The binder covered a stretch of strands, with the neighbouring loops and the edge of a helix, on a putative beta-lactamase-inhibitor-like PepSY-like domain-containing protein from the Bacteroidota/Chlorobiota group. All structures and effects here are model predictions, untested by experiment.

Target sequence: MKTKNLLIALLLFSFTAFAQQVNVPKSAKDAFSKLYPKATEVKWDKENQGYEASFKLNGKDMSVIFDKDGKVMETETAIEISQLPKGVEKYVMDNFKGYKITGAAKIVKANGEELFEAEITKGKEKKDLFFDKNGKPEKKDVNKESEKENEKEEDEKD

Starting 80-residue minibinder: SKNVTPEEKEEMKRKVLRRARRVLPDEFTYLVKLYRKYERKKEKGEKDELLEQEIQVAKHNIPARHQWYVKKYEEILALN

Predicted structure:
């Protein structure tokens, strides 16, 4: 009797007490709706750098971080392993014996820097490795291999 | 006629980009790299939905006061 009533009361009070709401600025919500109108399973989180939307689009997991003004600070998109830059597979084979690539993502930062993440797995051990667009591993610093794409060098003085 | 030579089209692009890069060098450099990749894929008959979305995000990040450069560049891309 008393135990039954106590359980009901605990359930009723616990339903609403600790819901935490992310206060996402209108500018970020509007930018998201404009950029990703067909997104599903949308979840917002607050990050130190802004507001992160995690969602599905065309069967792919994605996340996007907006600042308070609705500027995109970073995108992360699940990609096929075959879309990793050349050289990533060899690097893993050479330096991570027994690991296999089991997942891939592309990260784009606000300045246009592109990073590629490879999830590698050996049994239950998982590691995330980061590479630039040329397949060179990152050492926690931004690798500006984009000077290779400037081989054509824009001639501002022509 | 309305047509421009490929050389004229490239010169028009270069002029717009020179000015755009003075105000937002990183953003416009990246946007142009995406458009060049898009043009190459279009020439091969390839479709790349991720690239198209990346272009939309890059355009979105250009402040409203500089969107004129994006519109001008896209107008040039539409020339035959």
């Amino acid at each position: 009797m008393k135990t039954k009533n106590l359980l009901i009361a605990l359930l009723l009070f616990s339903f609403t007490a600790f819901a935490q709401q992310v206060n996402v600025p209108k500018s970020a919500k509007d930018a998201f709706s404009k950029l990703y109108p067909k997104a599903t399973e949308v979840k917002w989180d607050k990050e130190n750098q802004g507001y992160e939307a995690s969602f599905k689009l065309n069967g792919k997991d994605m996340s996007v971080i907006f600042d308070k003004d609705g500027k995109v600070m970073e995108t992360e998109t699940a990609i096929e392993i075959s879309q990793l830059p050349k050289g990533v597979e060899k690097y893993v084979m050479d330096n991570f014996k027994g690991y296999k690539i089991t997942g891939a993502a592309k990260i784009v930062k606000a300045n246009g820097e592109e990073l590629f993440e490879a999830e590698i797995t050996k049994g239950k051990e998982k590691k995330d490795l980061f590479f630039d667009k040329n397949g060179k591993p990152e050492k926690k610093d931004v690798n500006k291999e984009s000077e290779k794409e400037n081989e054509k060098e824009e001639d501002e003085k022509d | 006629s309305k047509n421009v030579t490929p050389e004229e089209k490239e010169e028009m692009k270069r002029k717009v980009l020179r000015r755009a890069r003075r105000v937002l060098p990183d953003e416009f450099t990246y946007l142009v790299k995406l458009y060049r990749k898009y043009e190459r894929k279009k020439e091969k008959g390839e479709k790349d939905e991720l690239l198209e979305q990346e272009i939309q995000v890059a355009k979105h990040n250009i402040p409203a006061r500089h969107q004129w450069y994006v519109k001008k560049y896209e107008e040039i891309l539409a020339l035959n």

Binder helix 2 supplied most of the interface. Leu50 lay against target Thr77, Val57 against target Val72, and Glu54 formed a salt bridge with target Lys106. Gln53, His60 and Asn61 hydrogen-bonded to the target backbone at Leu35, Gly70 and Val72, respectively. From helix 1, Tyr30 reached target Val108, Gly112 and Glu114. Each design was built on the current lead, initially this sequence, and residues belong to the binder unless marked as the target's.

Swapping Arg14 to Lys and Asn61 to Glu reduced predicted binding, and the binder could not be placed reliably. Arg14 had lacked a stable partner, whereas Asn61 had rested on target Lys71 and Val72. Disrupting its backbone hydrogen bond is a plausible cause, though the swaps were not separated.

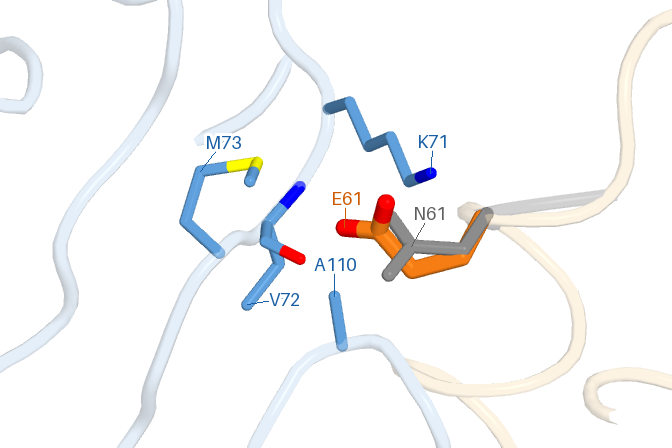
Asn61 to Glu by target Lys71 and Val72, with the old side chain gray, the new one orange and target residues blue. These views use one predicted model apiece and draw its polar contacts as dashes; the text counts only contacts that most of the models share.

When Lys33 to Ser and Leu50 to Glu were modeled, the complex was destabilized and had no dependable arrangement. Removing Lys33 should have eased repulsion from target Lys133, so the cost may have come from putting a charge where leucine had met target Thr77.

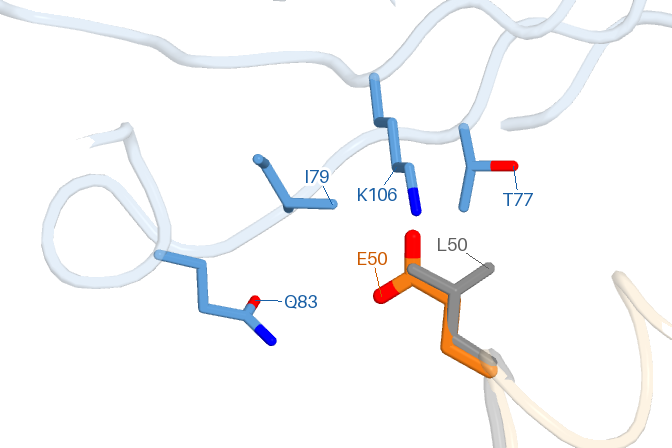
Leu50 to Glu near target Thr77, Ile79 and Lys106.

Swapped into the current lead, Asp26 to Thr and Gln53 to Glu impaired predicted binding, leaving the binder's position uncertain. Asp26 had only grazed target Asn111. Gln53 had bonded to the backbone of target Leu35, and glutamate's inability to donate a hydrogen bond may have mattered there.

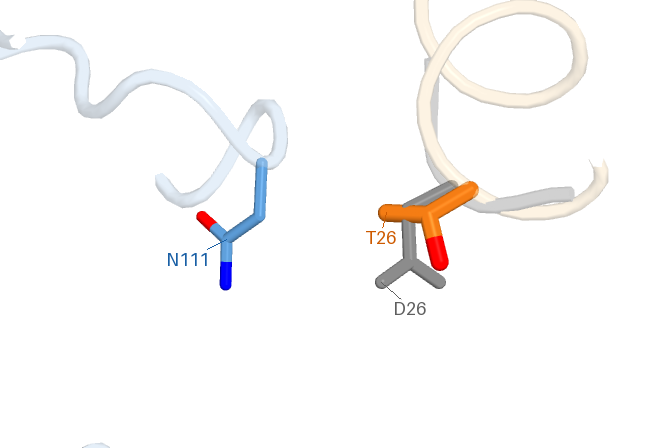
Asp26 to Thr beside target Asn111.

The design with Pro25 to Lys and Trp68 to Gln greatly improved predicted binding and became the current lead. The binder shifted, and Gln68 hydrogen-bonded to target Asp67 and Asp69, where tryptophan had held no lasting contact. Ala64 also reached target Lys71, and Arg19 paired with target Glu153. A small hydrogen-bond donor probably suited this acidic loop, although replacing proline could have helped the helix without position 25 touching the target.

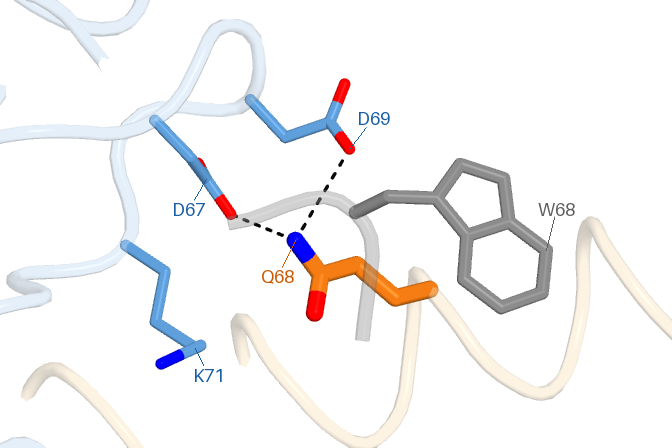
Trp68 to Gln among target Asp67, Asp69 and Lys71.

Modeling Asn61 to Tyr with Gln68 to Tyr strongly destabilized the complex. The binder sat differently, with Tyr61 bonding to target Tyr36 and Tyr68 lying against target Ala110 and Asn111. The hydrogen bonds of both amides were gone, suggesting that bulky rings could not fit in their place.

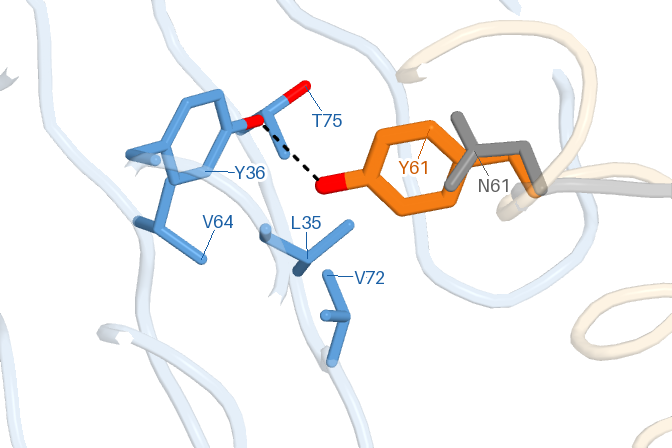
Asn61 to Tyr near target Tyr36 and Val72.

Introduced together, Lys15 to Gly and Glu49 to Asn severely impaired computed binding. Position 49 lost a hydrogen bond to target Asn58, and position 15 a faint contact with target Glu153. Those losses seem small for the effect, so glycine may also have loosened helix 1.

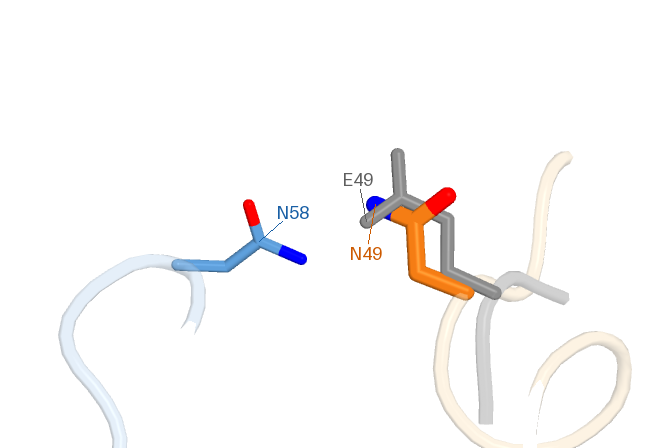
Glu49 to Asn beside target Asn58.

The Arg21 to Glu swap did essentially nothing to predicted binding and was not kept. Neither side chain engaged the target consistently, which probably explains why reversing the charge was tolerated.

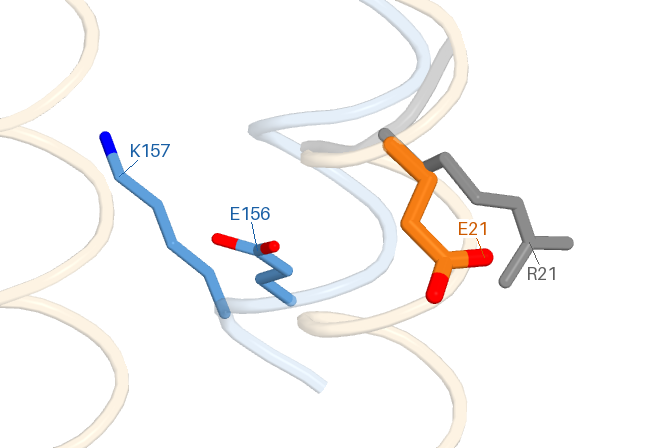
Arg21 to Glu with target Glu156 and Lys157.

When Asp26 to Arg and Gln53 to Met were modeled, the complex was stabilized, and both were carried forward. Position 53 exchanged its contacts with target Leu35 and Tyr36 for packing against target Met62. Position 26 gave up a salt bridge to target Lys152 and merely brushed target Asn111. The nonpolar contact between methionines is the likelier benefit, but it was not isolated.

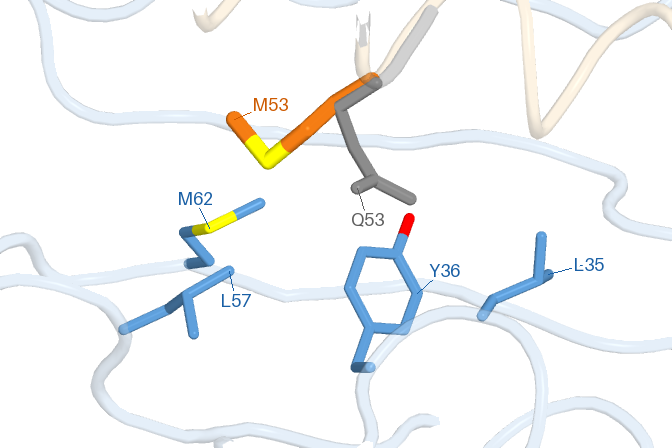
Gln53 to Met among target Leu35, Tyr36, Leu57 and Met62.

Placed in the current lead, Arg65 to Glu and Gln68 to His weakened predicted binding. The binder moved, positions 64, 65 and 68 all left target Lys71, and histidine did not reproduce glutamine's hydrogen bonds to the acidic loop.

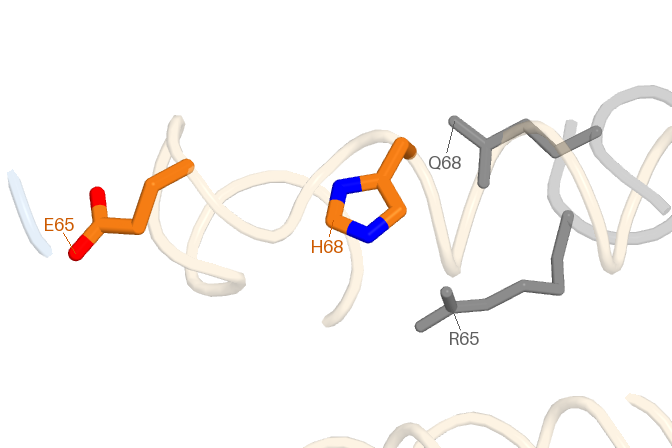
Arg65 to Glu and Gln68 to His on the binder.

Arg65 to Glu alone reduced predicted binding. Arg65 had lain against target Lys71 despite their shared charge, yet glutamate formed no salt bridge there. Instead the binder shifted, and Gln68 lost its bonds to target Asp67 and Asp69. Those acids may have repelled the added negative charge.

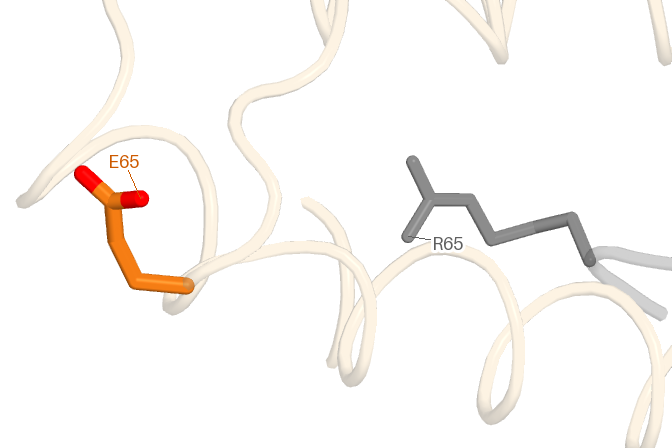
Arg65 to Glu on the binder.

With Arg65 to Gln, the modeled complex was stabilized, and this design became the current lead. Gln65 stayed against target Lys71 and hydrogen-bonded to it, while Arg26 settled on target Asn111 and Glu49 bonded to target Asn58. A neutral amide apparently preserved the packing without the drawbacks of either charge.

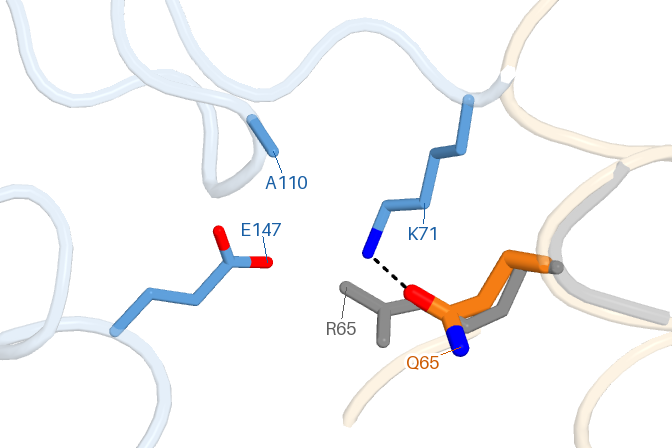
Arg65 to Gln near target Lys71, Ala110 and Glu147.

Swapping in Arg18 to Lys and Arg19 to Glu left predicted binding about the same, and neither was retained. Salt bridges to target Asp158 and Glu151 disappeared, suggesting that these pairings with the target's highly charged tail were worth little.

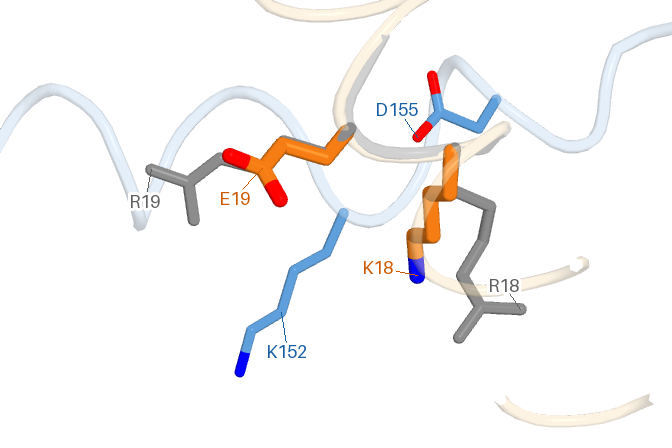
Arg18 to Lys and Arg19 to Glu with target Lys152 and Asp155.

The design combining Glu27 to Arg and Ala64 to Val improved predicted binding and took over as the current lead. Where glutamate had made only glancing contact, Arg27 lay on target Asn111 and paired with target Glu149. The larger Val64 reached target Asp69 as well as Lys71. Either swap could have driven the gain, which came despite Tyr30 losing its bond to target Glu114.

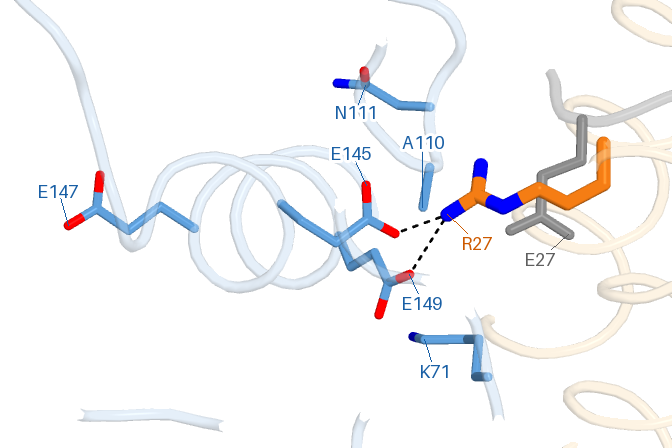
Glu27 to Arg near target Asn111 and Glu149.

When Arg19 to Phe and Val57 to Met were modeled, the complex was greatly destabilized. Position 19 lost a hydrogen bond to target Asn150. Met57 kept target Val72 but traded target Thr75 for Val108, and the binder shifted, drawing Asn61 off target Lys71. The longer side chain may have crowded a site that fitted valine.

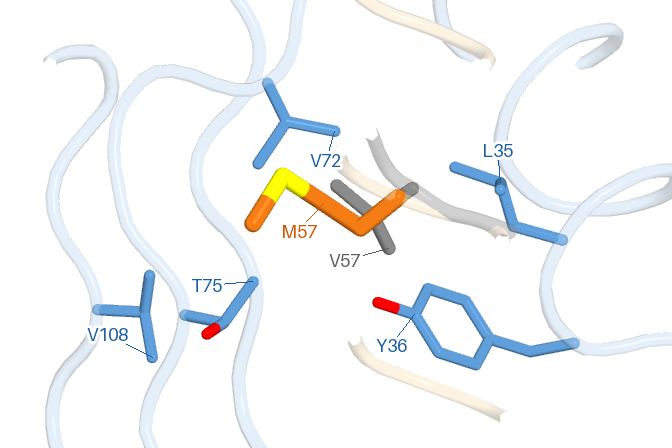
Val57 to Met among target Val72, Thr75 and Val108.

Swapped into the current lead, Arg22 to Tyr and Val57 to Asp sharply impaired predicted binding, and no trustworthy placement emerged. Arg22 had bonded to the backbone of target Lys152. The likelier problem was aspartate, whose charge would be costly to bury against target Val72.

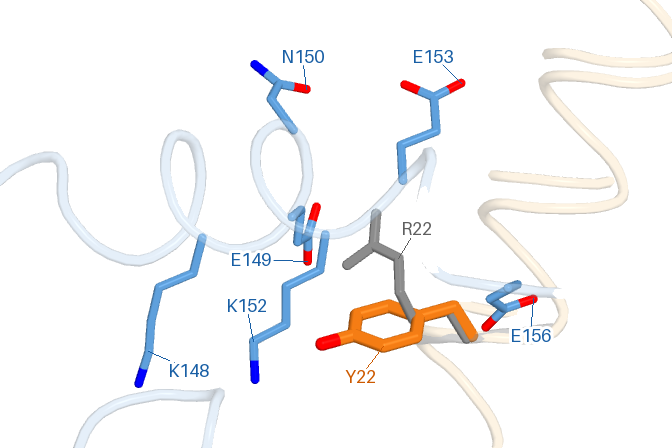
Arg22 to Tyr near target Asn150, Lys152 and Glu153.

Changing Arg18 to Met and Arg22 to Val had essentially no effect on predicted binding, so the current lead stood. Neither new residue held on to the target, and the backbone bond to target Lys152 seemed dispensable. That pointed further toward Asp57 as the trouble in the preceding design.

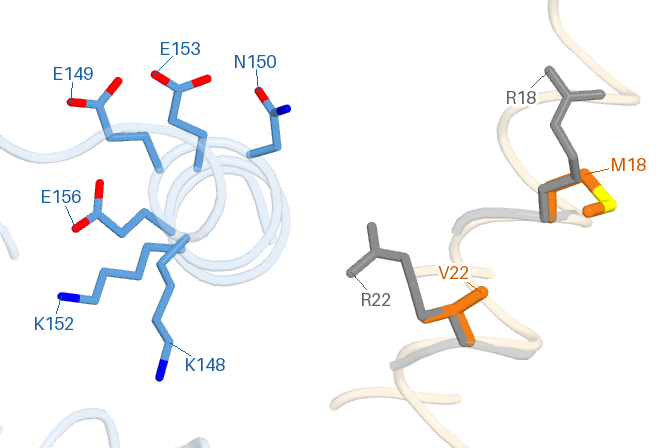
Arg18 to Met and Arg22 to Val with target Lys152, Glu153 and Glu156.

When Arg27 to Gln was modeled, the complex was about as stable as before, and the swap was dropped. The salt bridge to target Glu149 vanished, while Arg26 took up target Asn111 and Tyr30 regained its bond to target Glu114. Either these compensated, or Val64 had supplied much of the earlier gain.

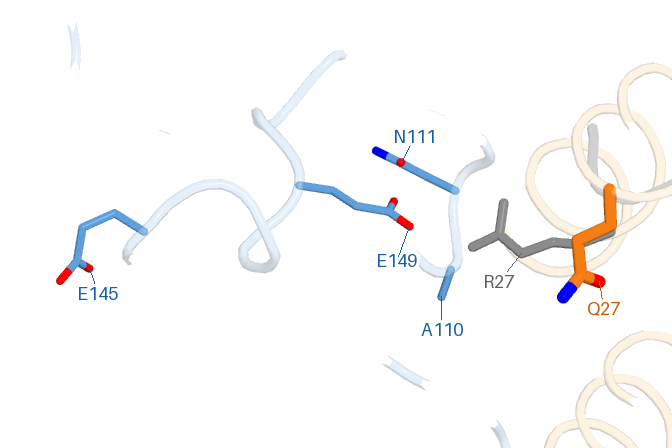
Arg27 to Gln near target Ala110, Asn111 and Glu149.

Made together, Arg26 to Asp and Leu50 to Met did not appreciably alter predicted binding and were not adopted. Met50 kept the contact with target Thr77 and added target Lys106, while Met53 moved from target Met62 to Tyr36. Position 26 lost only a marginal contact with target Lys148, consistent with a minor role for its charge.

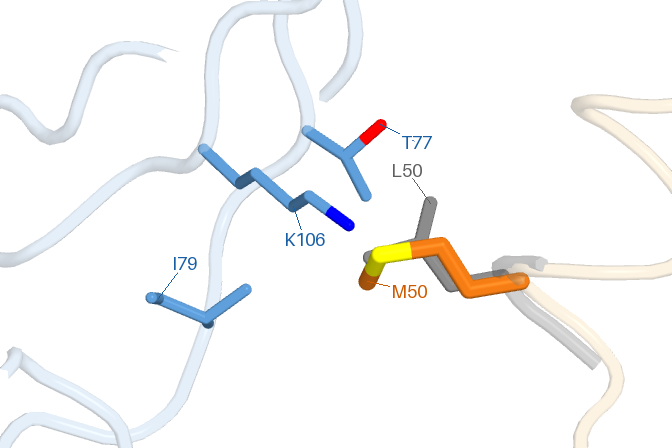
Leu50 to Met near target Thr77, Ile79 and Lys106.

The best design overall was the one that introduced Arg27 and Val64, on top of Lys25, Arg26, Met53, Gln65 and Gln68. It was predicted to bind far better than the start, with a confidently modeled interface.

Its sequence: SKNVTPEEKEEMKRKVLRRARRVLKRRFTYLVKLYRKYERKKEKGEKDELLEMEIQVAKHNIPVQHQQYVKKYEEILALN

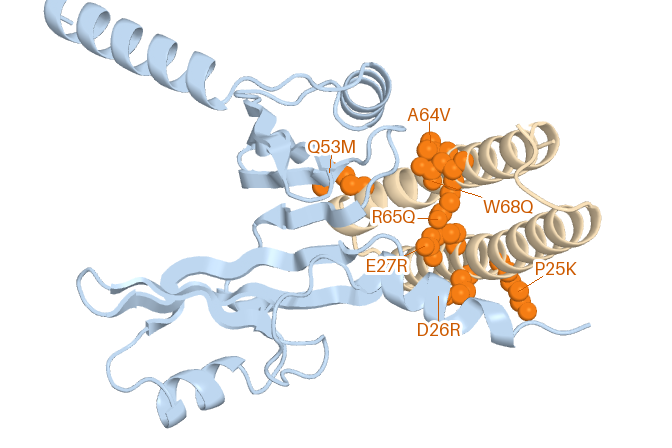
The final complex, with the target pale blue, the binder pale orange and side chains that differ from the start as orange spheres.

The predictions favored an interface carried by helix 2. On the target's strands, that meant nonpolar side chains: leucine or methionine at 50, methionine at 53 and a compact valine at 57. Along the target loop from Asp67 to Val72, they favored valine at 64 and neutral amides at 61, 65 and 68, with Gln65 ending up against target Lys71 and bonded to target Glu149. Of these preferences, only Gln65 was isolated by a single swap. Tyr30, Glu54 and His60 also held contacts but were never varied.

Designs fared worse in the models when they included acids at 50, 53, 57, 61 or 65, methionine at 57, aromatic rings at 61 or 68, or glycine at 15 together with asparagine at 49. Contacts between helix 1 and the target's charged tail appeared largely expendable, so the predictions favored close packing and uncharged hydrogen bonding along helix 2 over extra salt bridges at the edge.